# Minibinder design against a Bradyrhizobium multiubiquitin domain-containing protein

Target sequence: MAIDILEAEGSGHSHLVKVKVNEHPVKLLPPHQTGEQIKIAAMEQGVEIDKHYSLDLVLDDGTHHRIEDGERVELHDHMVFVARKPEHIVVVTVNEQPVSLKGHSATGSEIKAAAIAQGVAIQSNFVLQEELPNGTSRIVGDNDVVHLREHLRFTAIAPDDNS

Starting binder sequence: NEEEEEQEEEIFEYLVEIMKYFESEEEFASYLATTLELYAEYYGDEEATERLARVLRRALAVYIARRAQ

This is the structural model for those sequences.
């Protein structure tokens, strides 16, 4: 009953269902699609997301329900979805203190900035080193990109005079 | 009737756009079969279901033809 007016415009139930993903109109094949299938359709219809984005259905009361990739969603016209880039957080150590970093990579300067912001007693001009599993260290320059993994260990030390 | 043809063609184009995300004929065929079963169960409209089935078979034929190359 609540959708009678909309059906009058679309004529019957053999048409694609029109929803919103990130404020873009997206047409979907009814009656059900999975979260993965919704994202695929959105991508093909010009929404700037990828398959790794999280997907939420915005409910009538404004709350968000997370849709898993394999979860089937019963589709109705005017549903609103929000897809967001997944937040990836990796915890490393700098001078034996835990430091949370966002993303899959960070530069040496970003690692030091995050450490400072999280209370590690270093300065931006300190020399950053990654402690390797074989017991050696490598210098991480400010513009060097580190692929972030859990349990990476860094040491940041004051630079030598005139070095 | 003209409206029905437009809707069917729109659904067909939708399927052609997404079919590249399926890695095998079996996977795409399974998706189409599940889609048809859920559609028939949800709407209970035999005529509309038959129209959809024709569109799905057409899309499957396109998938098969593209993979044979």
């Amino acid at each position: 009953m609540a959708i009678d007016i909309l059906e009058a415009e679309g004529s019957g139930h053999s048409h694609l269902v029109k929803v919103k993903v990130n404020e873009h109109p997206v047409k979907l094949l009814p009656p059900h699609q999975t979260g993965e299938q919704i994202k695929i359709a959105a991508m093909e219809q010009g929404v700037e997301i990828d398959k790794h984005y999280s997907l939420d259905l915005v409910l009538d009361d404004g709350t968000h329900h997370r849709i898993e990739d394999g979860e089937r969603v019963e589709l109705h016209d005017h549903m609103v979805f929000v897809a967001r880039k997944p937040e990836h957080i990796v915890v490393v150590t700098v001078n034996e203190q835990p430091v949370s970093l966002k993303g899959h990579s960070a530069t040496g300067s970003e690692i030091k900035a995050a450490a400072i912001a999280q209370g590690v007693a270093i300065q931006s001009n300190f020399v950053l080193q990654e402690e390797l599993p074989n017991g050696t260290s490598r210098i991480v320059g400010d513009n060097d990109v580190v692929h972030l993994r859990e349990h990476l260990r860094f040491t940041a030390i004051a630079p030598d005079d005139n070095s | 009737n003209e409206e029905e043809e437009e809707q069917e063609e729109e659904i067909f184009e939708y399927l052609v756009e997404i079919m590249k995300y399926f890695e095998s004929e079996e996977e795409f065929a399974s998706y189409l079969a599940t889609t048809l079963e859920l559609y028939a169960e949800y709407y209970g409209d035999e005529e509309a279901t038959e129209r959809l089935a024709r569109v799905l078979r057409r899309a499957l034929a396109v998938y098969i033809a593209r993979r044979a190359q």

All structures and binding effects described here come from computer prediction rather than measurement.

## 1. L38S

Binder Leu38, on helix 2, rests against target Arg72. With serine there, the candidate ranks better and becomes the parent, the design on which edits are made. Ser38 hydrogen bonds to target His32 and Arg72, suggesting that this polar patch suits a small hydroxyl group more than a bulky hydrocarbon.

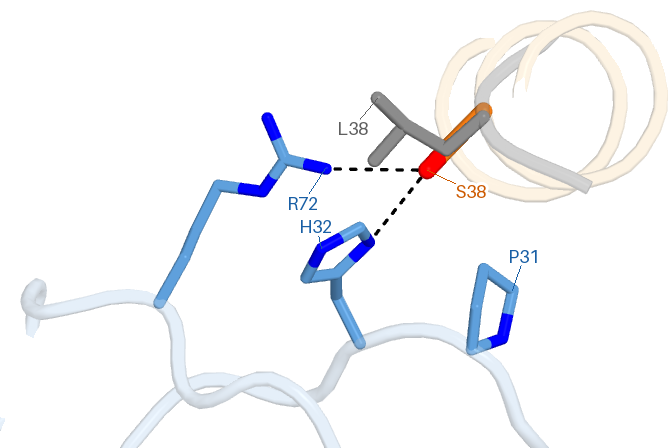
L38S beside target Pro31, His32 and Arg72, with the old side chain in gray, the new one in orange and target residues in blue. Only one of the repeated predictions is pictured each time, with dashes for its possible hydrogen bonds; some don't hold up in repeat predictions, and the text doesn't count them.

## 2. E17D and T35N

Binder Glu17, on helix 1, lies against the like-charged target Glu44, while Thr35, on helix 2, touches target Leu29. The pair of edits is predicted to stabilize the complex, and both carry forward. Asn35 keeps the Leu29 contact and adds a hydrogen bond to target Gln33, while the shorter Asp17 only grazes Glu44 in this model. The added bond or reduced repulsion could account for the gain.

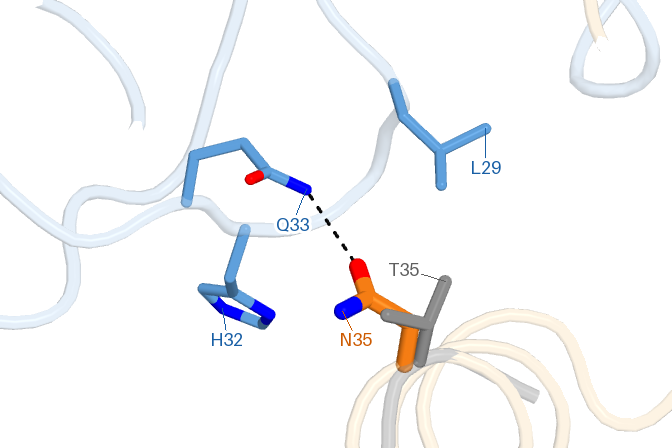
T35N with target Leu29, His32 and Gln33.

## 3. I18L and Y39H

Binder Ile18, on helix 1, contacts target Ile40. On helix 2, Tyr39 lies against target His13 and Pro31 and hydrogen bonds to the His13 backbone. This candidate ranks better and takes over as the parent.

Leu18 reaches target Ala41 and Glu44 as well as Ile40, and His39 keeps the backbone bond without tyrosine's packing. Elsewhere, binder Tyr14 gains a hydrogen bond to the backbone of target Leu29, and binder Lys20 loses its salt bridge to Glu44. Leucine's branching may fit the target helix more closely, though neither edit is tested alone.

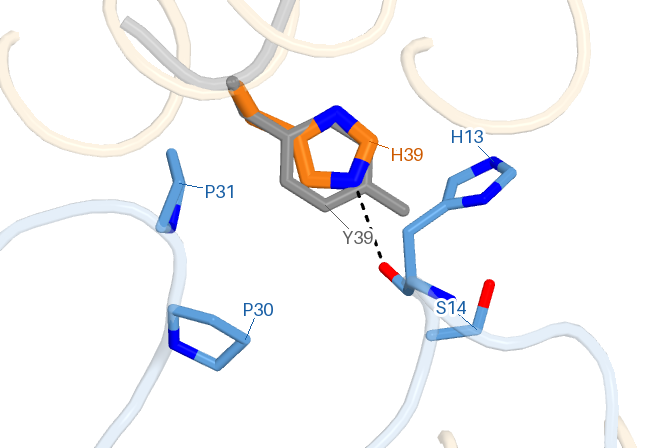
Y39H with target His13, Ser14, Pro30 and Pro31.

## 4. Q7N and N35T

Binder Gln7, early in helix 1, touches target Ser14 and His15, and Asn35 contacts target Leu29 and bonds to Gln33. Predicted binding is about the same, so the parent stays. Asn7 reaches only His15, and Thr35 gives up the Gln33 bond. That bond appears dispensable, which cautions against crediting it for candidate 2.

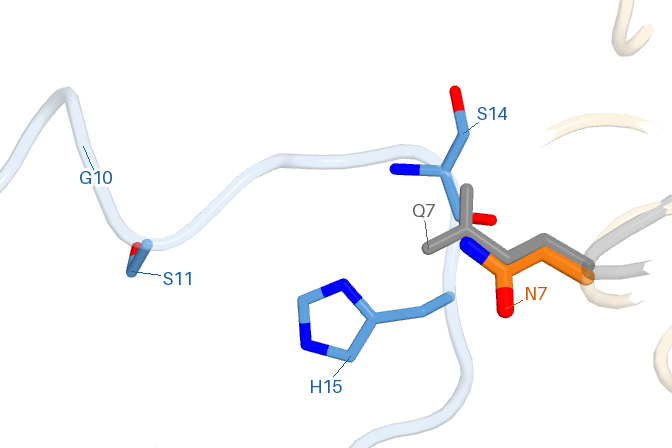
Q7N with target Gly10, Ser11, Ser14 and His15.

## 5. L18G and Y43F

Binder Leu18 sits against target Ile40, Ala41 and Glu44, and Tyr43, on helix 2, against target His13 and Pro31. These edits are predicted to destabilize the complex greatly and are dropped. Phe43 retains both contacts, whereas Gly18 hardly reaches even Glu44. Glycine is the likelier cause, since it removes a hydrophobic side chain and tends to weaken helices.

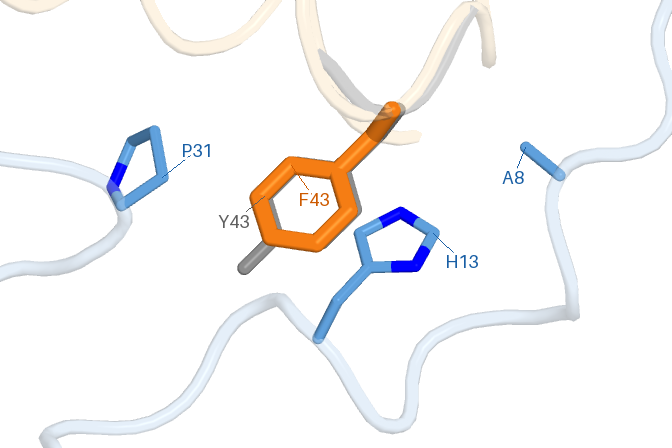
Y43F near target Ala8, His13 and Pro31, with the old binder laid onto the new pose.

## 6. N35H and H39Y

Binder Asn35 meets target Leu29 and Gln33, and binder His39 bonds to the backbone of target His13. The candidate ranks about level with the parent, which is retained. His35 still touches Leu29 and bonds to the backbone of target Pro30 instead of Gln33. Tyr39 trades its backbone bond for packing against target His13 and Pro31. These exchanges may roughly balance.

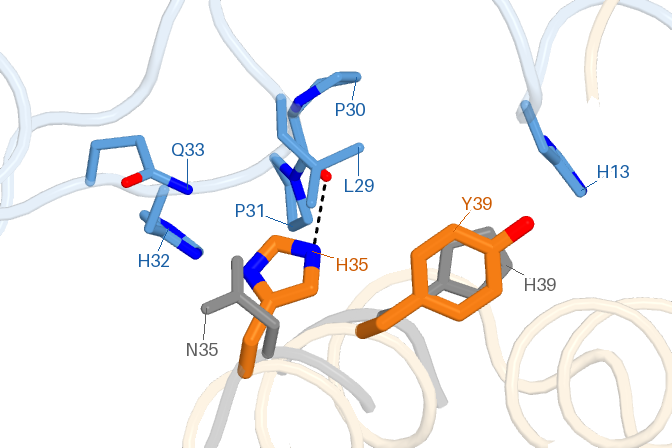
N35H and H39Y with target His13 and the stretch from Leu29 to Gln33.

## 7. D17N and S38A

In the parent, Asp17 lies close to the negative charge of target Glu44, and Ser38 bonds to target His32 and Arg72. The ranking hardly moves, and neither edit is kept. Asn17 touches Glu44 without the repulsion, while Ala38 loses both hydrogen bonds. The effects may cancel, or the benefit of L38S may owe more to removing leucine than to adding bonds.

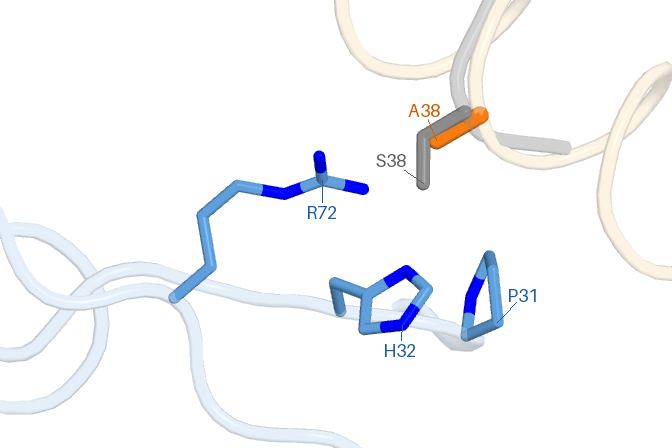
S38A with target Pro31, His32 and Arg72.

## 8. E37L

Binder Glu37, on helix 2, has no consistent contact with the target. Leucine leaves predicted stability essentially unchanged and is not adopted. It also stays clear of the target, which probably explains the tolerance. Binder Asp45 loses its hydrogen bond to target His13 at no evident cost.

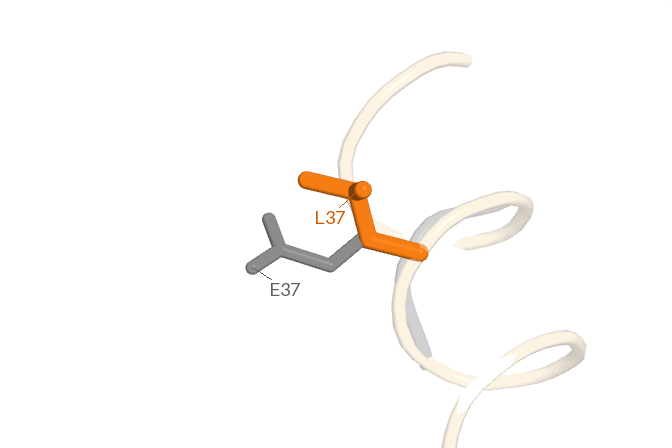
E37L, with no target residue near enough to draw.

## 9. Y14S and D17R

Binder Tyr14, on helix 1, nestles among target Leu16, Leu28, Leu29 and Ala41 and bonds to the Leu29 backbone. Binder Asp17 adjoins target Glu44. Together the edits are predicted to diminish binding, so the parent stands. Arg17 forms a salt bridge with Glu44, but Ser14 merely brushes Leu16. Losing the ring from this hydrophobic patch probably outweighs the new charge pair.

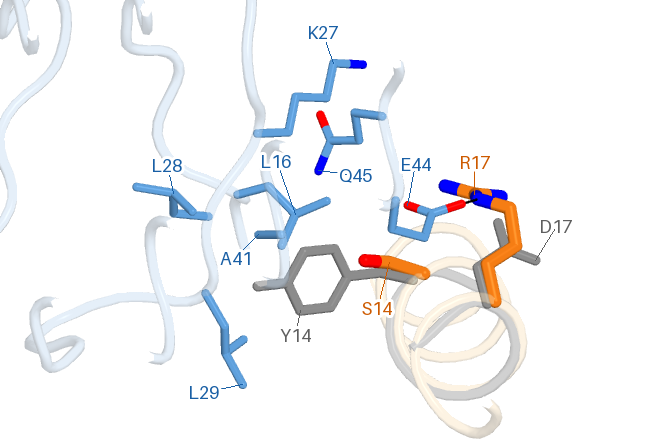
Y14S and D17R with target residues including Leu16, Leu28, Leu29, Ala41 and Glu44.

## 10. Y21M and N35H

Binder Tyr21, on helix 1, covers target Ile40, Met43 and Glu44, while Asn35 contacts target Leu29 and Gln33. The result is a near tie, and the parent remains. Met21 covers the same residues as tyrosine, and His35 retains only Leu29. Binder Tyr14 shifts its backbone bond from target Leu29 to Lys27. A large nonpolar side chain seems able to stand in for the ring at position 21.

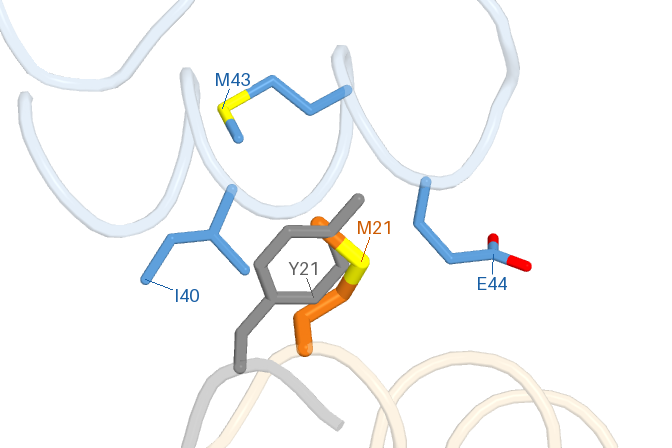
Y21M with target Ile40, Met43 and Glu44.

## 11. E8D and S38D

Binder Glu8, on helix 1, makes no lasting target contact, whereas Ser38 bonds to target His32 and Arg72. Predicted binding holds steady, and the edits are set aside. Asp8 remains off the interface. Asp38 touches target Pro31, bonds to the backbone and side chain of His32, and forms a salt bridge with Arg72. The cost of stripping water from a carboxylate may offset these additions.

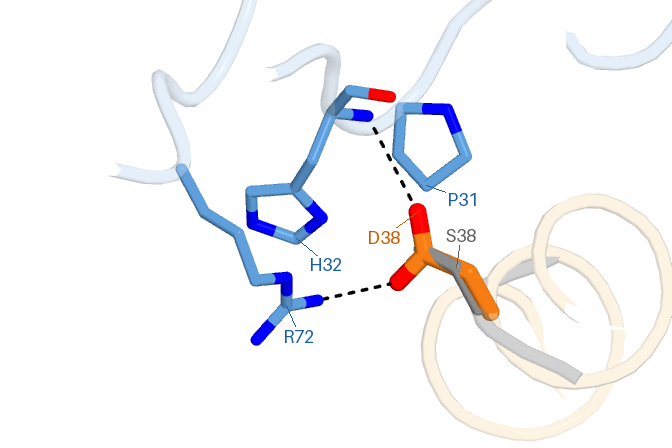
S38D with target Pro31, His32 and Arg72.

## 12. L18H and Y42A

Binder Leu18 contacts target Ile40, Ala41 and Glu44. On helix 2, Tyr42 lies across target Pro31, His32 and Glu74, hydrogen bonding to the last. The candidate ranks far worse and is discarded.

His18 keeps leucine's neighbors, but Ala42 reaches only Pro31. Binder Tyr14, His39 and Asp45 also lose their hydrogen bonds to the target. A polar ring on a largely nonpolar patch, the missing tyrosine, or both could be responsible.

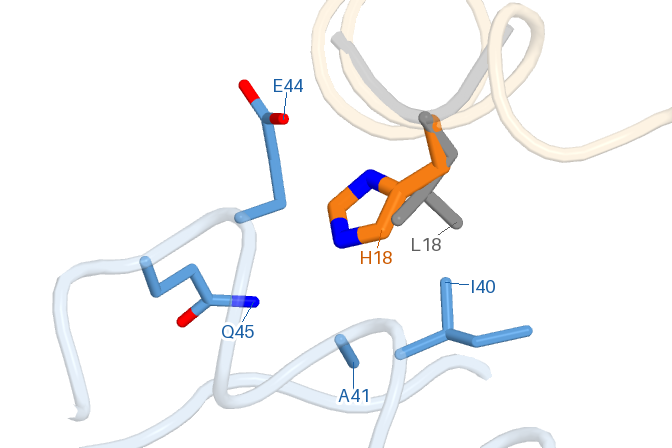
L18H with target Ile40, Ala41, Glu44 and Gln45.

## 13. L36V

Binder Leu36, on helix 2, has no regular partner on the target. Valine ranks about the same, leaving the parent in place. Val36 gains no contact, and the binder seems to accommodate the smaller side chain.

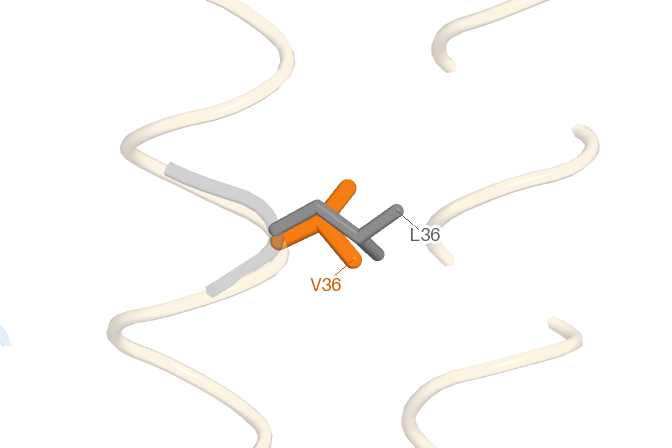
L36V, with no target residue within drawing range.

## 14. D17T and Y21R

Binder Asp17 borders target Glu44, and Tyr21 spans target Ile40, Met43 and Glu44. The edits are predicted to destabilize the complex and are not kept. Thr17 scarcely meets Glu44. Arg21 loses Met43, although both it and binder Lys20 form salt bridges with Glu44. Given that methionine is tolerated at position 21, nonpolar coverage there probably matters more than charge pairing, but Thr17 may contribute to the loss.

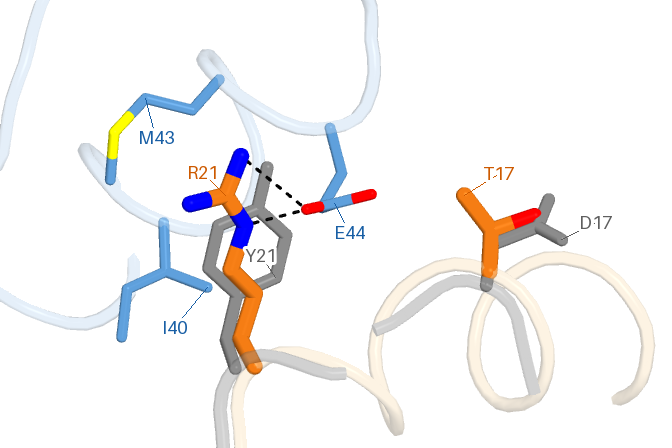
Y21R and D17T with target Ile40, Met43 and Glu44.

## 15. A33G and S38D

Binder Ala33, on helix 2, lacks a persistent target contact, and Ser38 bonds to target His32 and Arg72. There is no clear change in rank, so the parent continues. Gly33 stays off the interface, and Asp38 again bonds to His32 and pairs with Arg72. As in candidate 11, the richer polar network brings no apparent advantage.

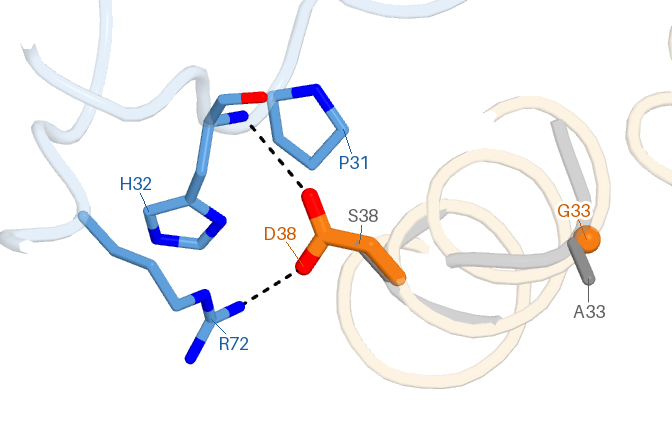
S38D and A33G with target Pro31, His32 and Arg72.

## 16. Y31F and T34S

On binder helix 2, Tyr31 leans on target Gln37, while Thr34 has no stable target partner. The edits are predicted to be roughly neutral and do not carry forward. Phe31 preserves the Gln37 contact and Ser34 adds none, suggesting that the tyrosine hydroxyl is unnecessary here.

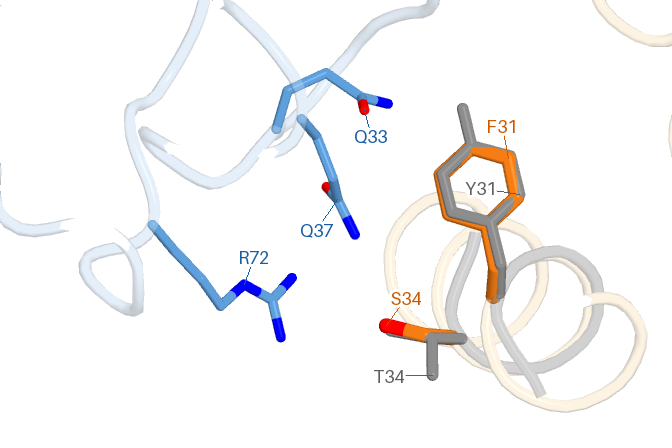
Y31F and T34S with target Gln33, Gln37 and Arg72.

## 17. E10R and N35Q

Binder Glu10, on helix 1, touches target Leu16 and forms a salt bridge with target Lys27. Binder Asn35 contacts target Leu29 and Gln33. This candidate ranks alongside the parent and does not replace it. Gln35 reproduces asparagine's contacts, while Arg10 loses the salt bridge and only skims Leu16. Binder His39 also loses its backbone bond to target His13, so neither interaction appears essential.

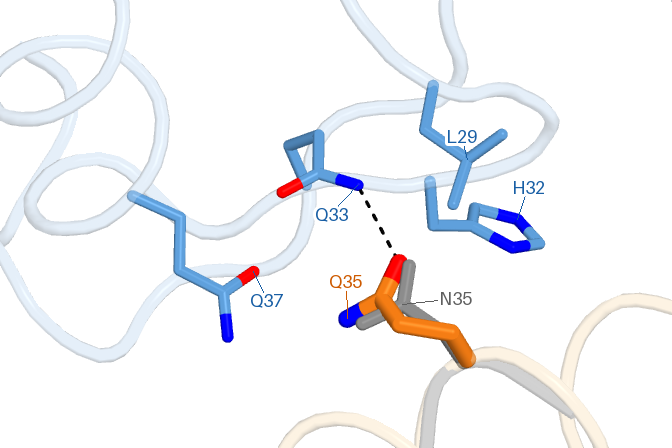
N35Q with target Leu29, His32, Gln33 and Gln37.

## The best design and what the predictions favor

Candidate 3 is the best overall. Its accumulated edits, E17D, I18L, T35N, L38S and Y39H, are predicted to boost binding greatly over the start.

Final binder sequence: NEEEEEQEEEIFEYLVDLMKYFESEEEFASYLATNLESHAEYYGDEEATERLARVLRRALAVYIARRAQ

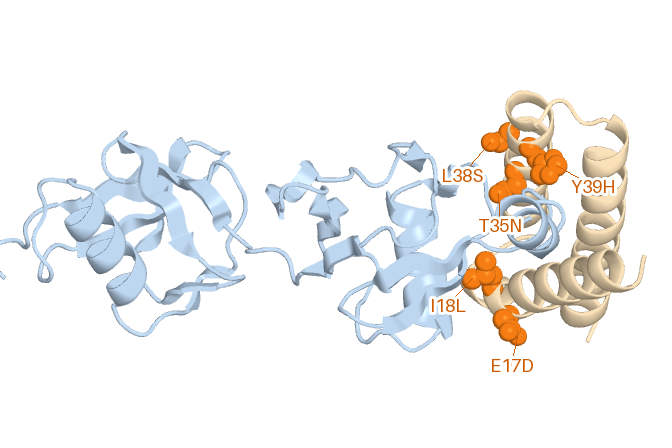
The final complex, with the target in pale blue, the binder in pale orange and side chains that differ from the start as orange spheres.

The predictions favor large hydrophobic side chains along binder helix 1: tyrosine at 14 for the target's leucine patch, leucine at 18 against target Ile40 and Ala41, and tyrosine or methionine at 21 over target Ile40 and Met43. On helix 2, they support keeping Tyr42 across target Pro31, His32 and Glu74. Each of these assignments is inferred from paired edits.

At binder position 38, serine is preferred to leucine, and alanine and aspartate appear acceptable. Positions 35 and 39 are permissive, with asparagine, threonine, histidine or glutamine tolerated at the former and histidine or tyrosine at the latter. Edits away from the interface make little predicted difference.

The predictions argue against shrinking binder residues 14, 18 or 42, or placing histidine at 18 or arginine at 21. Hydrophobic coverage is best kept intact, since every candidate that gives some up while gaining a salt bridge to target Glu44 ranks worse.